A helical methionine, with a leucine and an arginine following it, lay at the heart of the modeled binding site on the target, a bacterial DUF5615 domain-containing protein. Every structure here was computed, and every verdict on binding is a prediction drawn from a modeled interface rather than a measurement.

Target sequence: MTLLFDENLSFRLVEQLADVYPHSLHVRDVGLTGQPDEEIWRYAMRQHCAIVTKDIDFYQRSMLRGAPPKDIWVRIGNATTRAIVDVLRSRFPSVQHFIAESDATFLELAPHD

Starting minibinder, 76 residues: QIYSPEAEKEIKKLKKKIISFIRKQRRKGKSVDEITESPELKKLAMELHNVYRKNYPDYIPPLNSDFKIFRKVLAQ

That methionine, target M63, was surrounded by binder I18, A45, F67 and F70, while target L64 met binder T36, L41, R71 and L74. Binder H49 and R53 reached target E108, and the binder's fourth helix ran along the target loop D103–T105. All swaps below were in the binder, each variant being built on the current lead.

## Variant 1: N64S/R71Q

The helix 4 swaps N64S/R71Q left predicted binding essentially unchanged, and neither was kept. Binder N64 had formed a backbone hydrogen bond with target D103 and touched T105, whereas serine rested against A104. Like the arginine it replaced, glutamine donated hydrogen bonds to the target backbone, now at S62 and M63 instead of R65. The binder shifted, apparently trading one set of contacts for a comparable one.

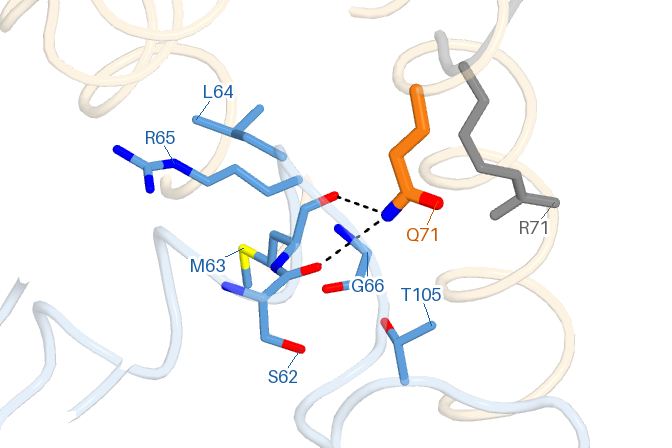
R71Q near target S62–G66 and T105, with the old binder overlaid on the new pose (old side chain gray, new one orange, target residues blue). Here and below, any dashes link polar atoms that lie close in one sampled model; a bond that most other predictions lack is treated as absent in the text.

## Variant 2: R53K/R71P

With R53K/R71P, predicted binding was greatly reduced. Binder R53 in helix 3 had formed a salt bridge with target E108, and binder R71 had held the backbone of target R65. The variant could not be placed reliably. Proline has no side-chain donor and tends to break helices, making it a plausible cause.

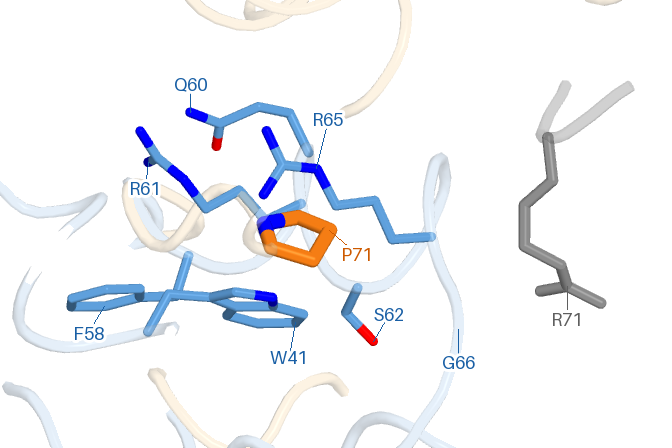
R71P overlaid on the earlier pose, near target R61, S62, R65 and G66.

## Variant 3: Y59F/N64K

Y59F/N64K reduced predicted binding and gave no dependable complex. Binder Y59 in helix 4 had only grazed target R91 and L107, while binder N64 sat against the target's D103–T105 loop. A long, charged lysine may have suited that loop poorly, though the lost tyrosine hydroxyl could also have mattered.

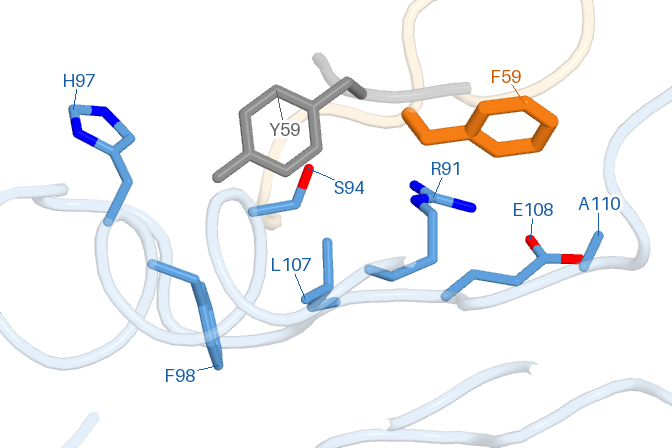
Y59F overlaid on the earlier pose, near target R91, F98, L107 and E108.

## Variant 4: K42E/M46I/R71K

Predicted binding was sharply reduced by K42E/M46I/R71K. In helix 3, binder K42 had leaned on target Q60, and binder M46 on target I56. The variant combined a charge reversal, a stiffer branched side chain and the loss of arginine's broad hydrogen-bonding group. Its placement was too uncertain to show which mattered.

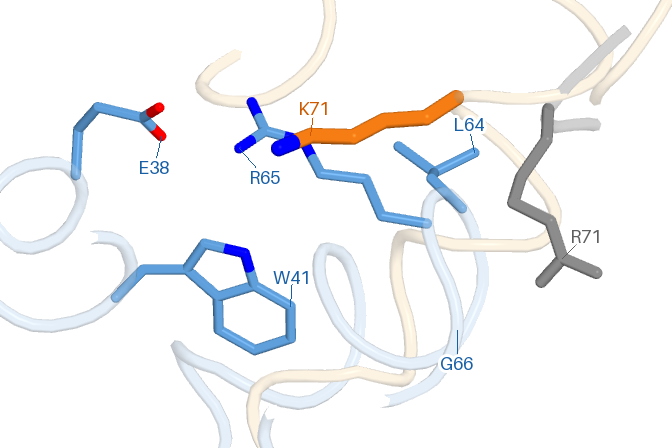
R71K overlaid on the earlier pose, near target E38, W41 and L64–G66.

## Variant 5: N50D/I60M

N50D/I60M improved predicted binding and became the current lead. Neither binder position, 50 in helix 3 or 60 in helix 4, touched the target consistently before or after, so direct contacts did not explain the gain.

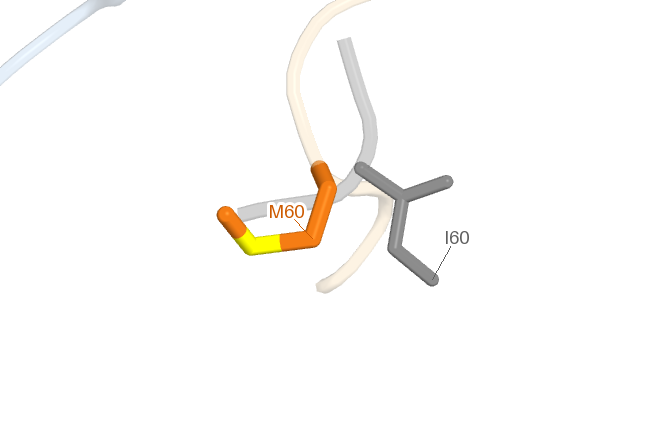
I60M, with no target residue close enough to be drawn.

## Variant 6: E37S/L41K

After E37S/L41K, predicted binding was greatly reduced. Binder E37 in helix 2 had paired with target R61, and binder L41 in helix 3 had covered target L64. No reliable complex emerged, but removing a salt bridge and placing a charge against a leucine were both likely costs.

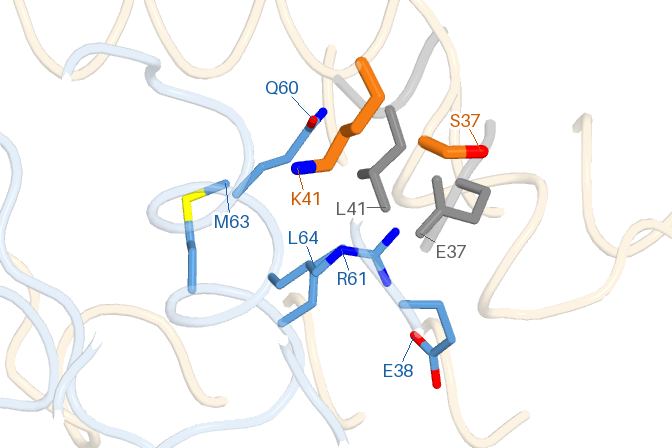
E37S/L41K near target Q60, R61, M63 and L64.

## Variant 7: P61R/R71Y

The pair P61R/R71Y strongly reduced predicted binding, leaving the binder's position unresolved. Binder P61 in helix 4 had nestled against target A104, F106 and L107, a nonpolar surface that probably disfavored arginine. In the current lead, binder R71 hydrogen-bonded to the backbone of target S62 and M63, an arrangement a rigid tyrosine might struggle to copy.

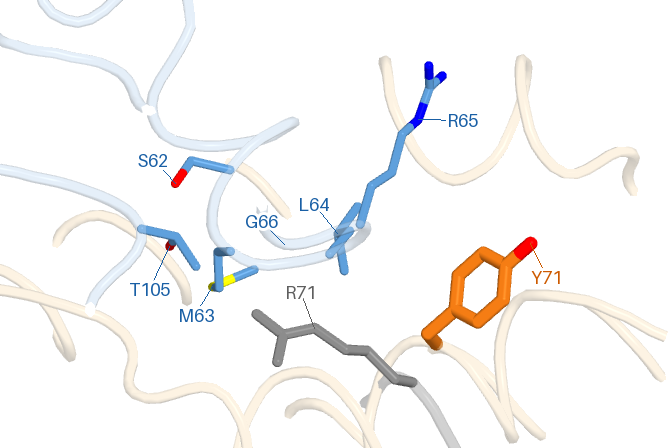
R71Y near target S62–G66 and T105.

## Variant 8: H49F/R71Y

For H49F/R71Y, predicted binding was greatly reduced and no trustworthy complex was found. Binder H49 in helix 3 had lain against target Y59 and W73 while hydrogen-bonding to E108. Phenylalanine kept a ring but could not make that bond. Its cost could not be separated from that of R71Y.

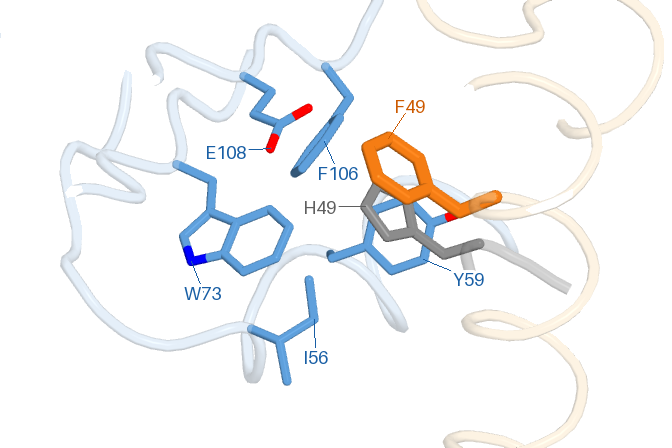
H49F among target I56, Y59, W73, F106 and E108.

## Variant 9: R53Q/N64Y

R53Q/N64Y left predicted binding much reduced. Glutamine removed the charge that had paired with target E108, though that charge also sat near the positive target R75. Tyrosine added bulk where asparagine had met target D103 and T105. Crowding of the loop was a possible cause, but the variant's placement was too doubtful to confirm it.

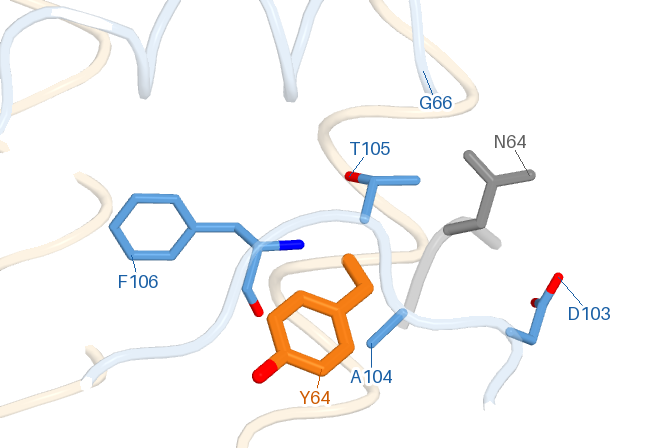
N64Y overlaid on the earlier pose, near target G66 and D103–F106.

## Variant 10: N64L/S65M/L74I

Together, N64L/S65M/L74I reduced predicted binding severely, with no settled interface. Binder N64 had rested on the target's D103–T105 loop and binder S65 had brushed D103, so larger, greasier residues may have mismatched this polar edge. Farther along helix 4, L74I reshaped a side chain that had touched target L64.

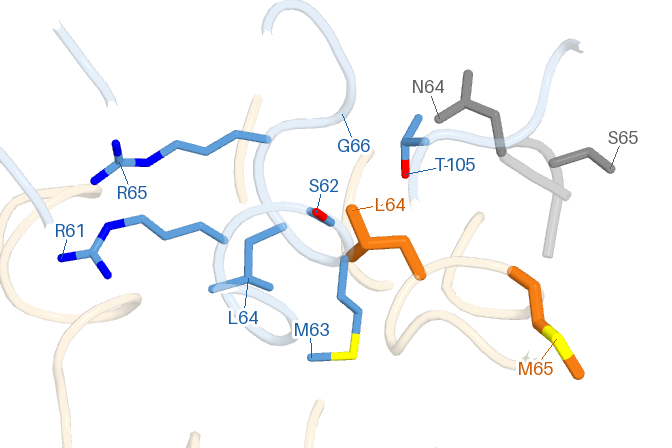
N64L/S65M overlaid on the earlier pose, with target R61–G66 and T105.

## Variant 11: K42A/L63Y

With K42A/L63Y, predicted binding was reduced. Alanine scarcely reached target Q60, which the long lysine had lain against. In helix 4, tyrosine lost the leucine's faint contact with target D103 and A104, and binder P61 also parted from target L107. Thinner packing probably accounted for the decline.

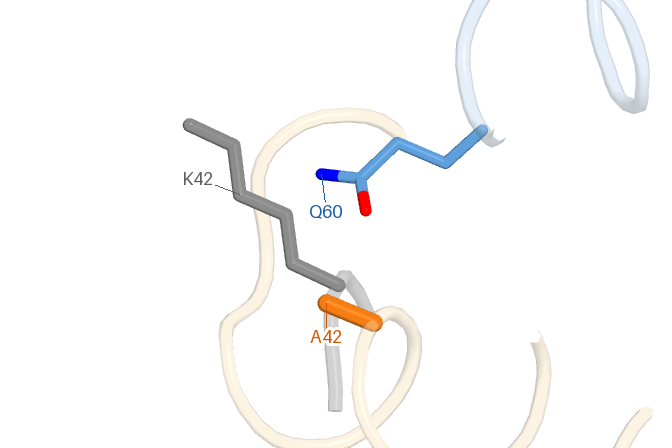
K42A beside target Q60.

## Variant 12: F67L/R71S

F67L/R71S brought a large reduction in predicted binding. Binder F67 in helix 4 had covered target M63, while binder R71 had bonded to the nearby backbone and stretched along target L64–G66. The variant could not be positioned with confidence, perhaps because both smaller side chains fell short of this central patch.

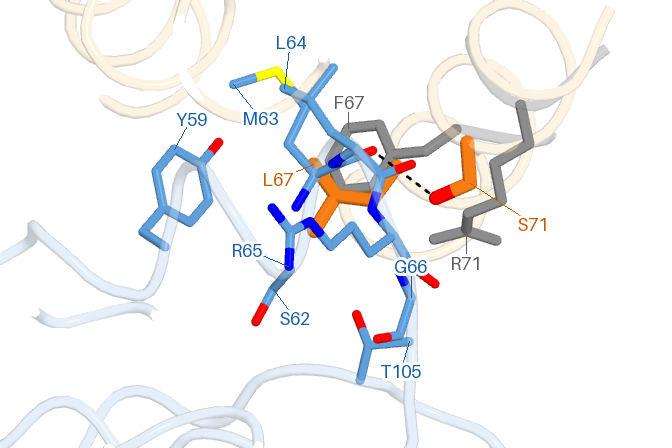
F67L/R71S near target Y59, S62–G66 and T105.

## Variant 13: L63R/N64T

The swaps L63R/N64T reduced predicted binding. Arginine gave up the leucine's light touch on target D103 and A104. Threonine hydrogen-bonded to the backbone of target D103 but lost the asparagine's packing against D103 and T105, suggesting that the new bond did not make up for a looser fit.

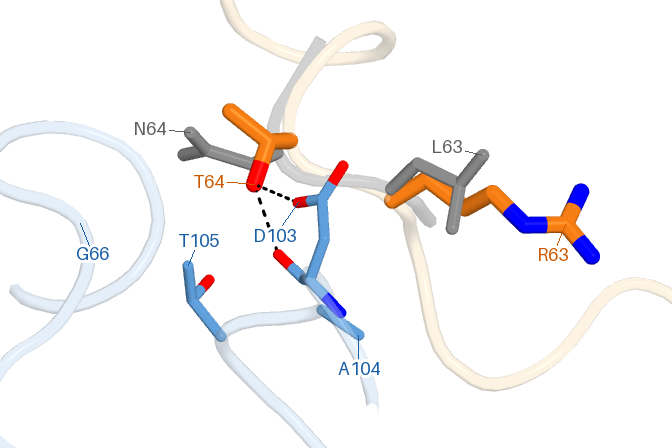
L63R/N64T near target G66 and D103–T105.

## Variant 14: I19V/R23K

With I19V/R23K, predicted binding was improved, and both swaps joined the current lead. These conservative changes lay in helix 1, without lasting target contact in either form. An effect on the binder's own fold was conceivable, but the contacts offered no explanation.

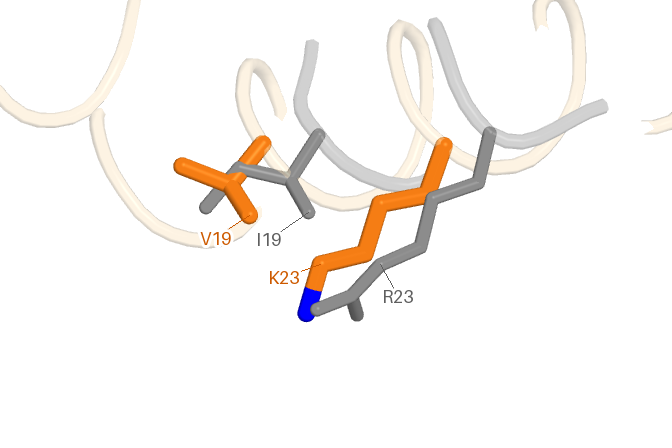
I19V/R23K, with no target residue near enough to be drawn.

## Variant 15: K42V/H49E

K42V/H49E greatly reduced predicted binding and yielded no reliable complex. In the current lead, binder K42 formed a salt bridge with target D57 and contacted Q60, while binder H49 hydrogen-bonded to target Y59 and E108. Valine could not keep the bridge, and glutamate would probably have been repelled by target E108.

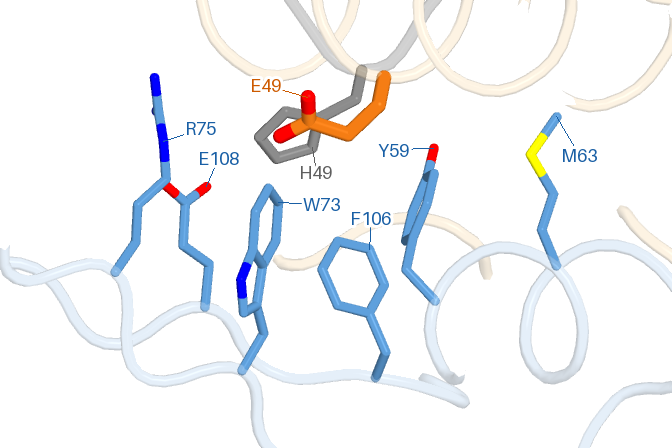
H49E among target Y59, M63, W73, R75, F106 and E108.

## Variant 16: V32A/R53M/L74I

V32A/R53M/L74I greatly improved predicted binding and became the current lead. Each swapped position actually lost contact: binder A32 in helix 2 no longer grazed target R65, binder M53 only brushed target E108, and binder I74 only brushed target L64.

Methionine gave up the salt bridge to target E108 but also removed a positive charge near target R75. That relief was unlikely to be the whole story, since R53Q had removed the charge too. Here the binder shifted, so that its M46 gained packing against target Y59, Q60 and M63. Binder D33 moved away from the like-charged target E38, and binder D33 and T36 lost polar bonds to target R65. Better seating of helix 3 may have outweighed the losses, though no single swap could be credited.

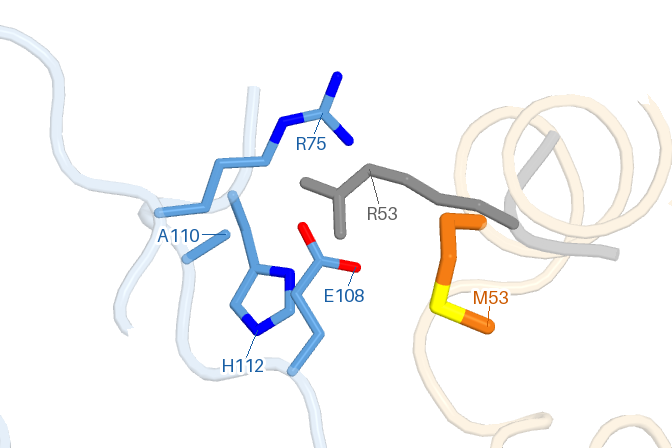
R53M near target R75, E108, A110 and H112.

## Variant 17: D50T/L63Y

Under D50T/L63Y, predicted binding was sharply reduced. Binder D50 had by now formed a salt bridge with target R75, which threonine lost. Tyrosine still touched target F106, as the leucine had, but binder N64 lost its hydrogen bonds to the backbone of target T105 and F106, and binder M46 left target Y59. Both the missing charge and the larger ring may have contributed.

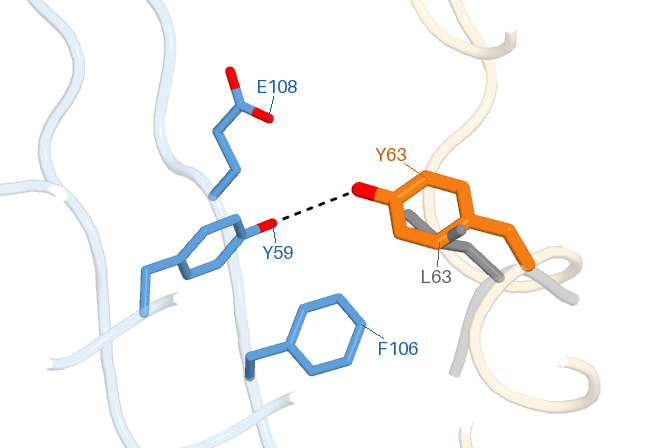
L63Y near target Y59, F106 and E108.

## Variant 18: L41F/M46I

L41F/M46I reduced predicted binding by a wide margin. Phenylalanine preserved the contact with target L64. Binder M46, however, had spanned target I56, Y59, Q60, M63 and W73, and isoleucine reached only I56. This pointed to methionine's length and flexibility as important, although the added bulk of L41F could not be excluded.

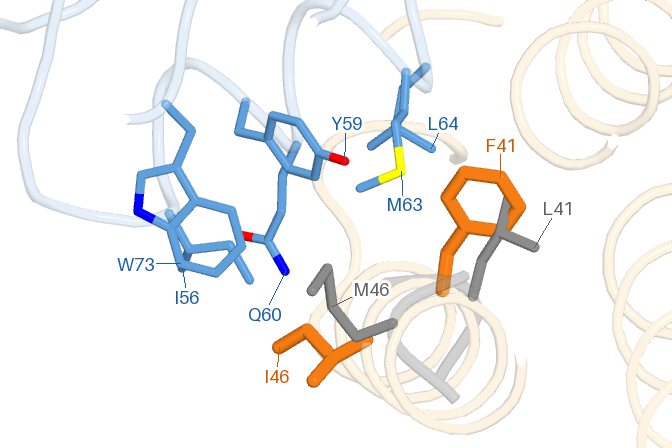
L41F/M46I near target I56, Y59, Q60, M63, L64 and W73.

## Variant 19: P62L/S65K

The helix 4 pair P62L/S65K improved predicted binding and was kept. Neither position held a steady target contact before or after. Elsewhere, binder Y59 gained a hydrogen bond and packing with target E108, and binder T36 met target R65, while binder D50 lost its bridge to target R75. The benefit seemed indirect, perhaps because replacing proline let the helix settle differently.

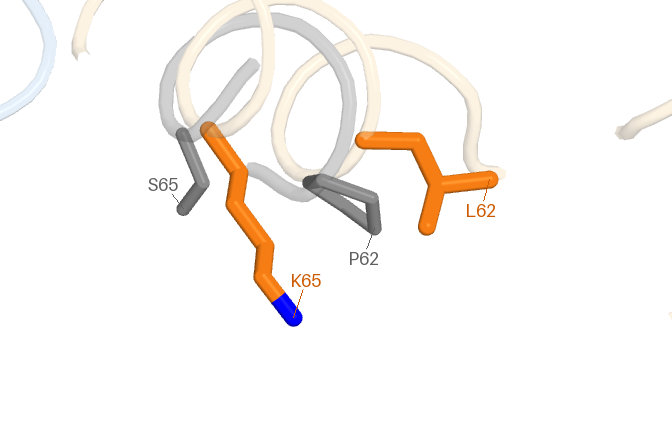
P62L/S65K, with no target residue close enough to appear.

## What this target wants from a binder

Variant 19 was the best design overall, with predicted binding greatly improved over the start. It carried I19V/R23K/V32A/N50D/R53M/I60M/P62L/S65K/L74I.

Final sequence: QIYSPEAEKEIKKLKKKIVSFIKKQRRKGKSADEITESPELKKLAMELHDVYMKNYPDYMPLLNKDFKIFRKVIAQ

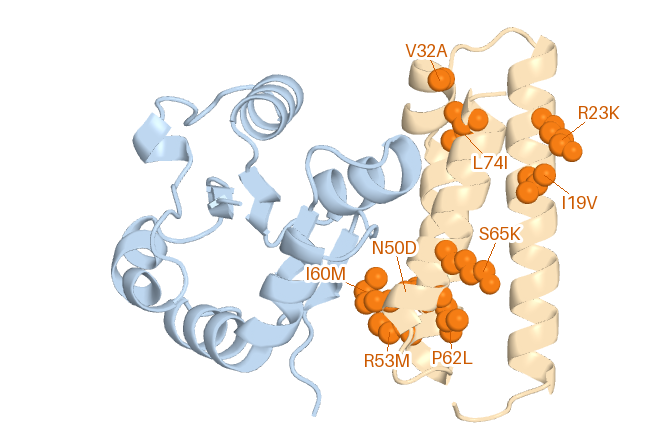
The whole final complex, with the target pale blue, the binder pale orange and side chains that differ from the start as orange spheres.

The predictions favored nonpolar cover over the target helix bearing M63 and L64. The binder supplied a flexible methionine at 46, an aromatic ring at 67 and a leucine at 41, with the long K42 lying against target Q60. Binder M60, L63 and F67 extended that cover over target F106.

Around this core, the models preferred well-placed polar groups. Binder H49 offered a ring able to hydrogen-bond with target Y59 and E108, and binder Y59 also bonded to E108. The compact amide of binder N64 held the backbone of target T105 and F106. Binder position 71 suited a long donor reaching the backbone around target M63, either arginine or, in one variant, glutamine. At the rim, binder E37 and K68 paired with target R65 and D103, respectively.

Because swaps always came in groups, the cautions remain inferences. The predictions disfavored shortening binder M46 or F67, putting charge at binder 41 or 61, replacing binder K42, H49 or L63, enlarging binder N64, and placing proline, lysine, serine or tyrosine at binder 71. They did not require every salt bridge to survive, and the gains came largely from swaps at or beyond the edge of the interface that left its central side chains intact.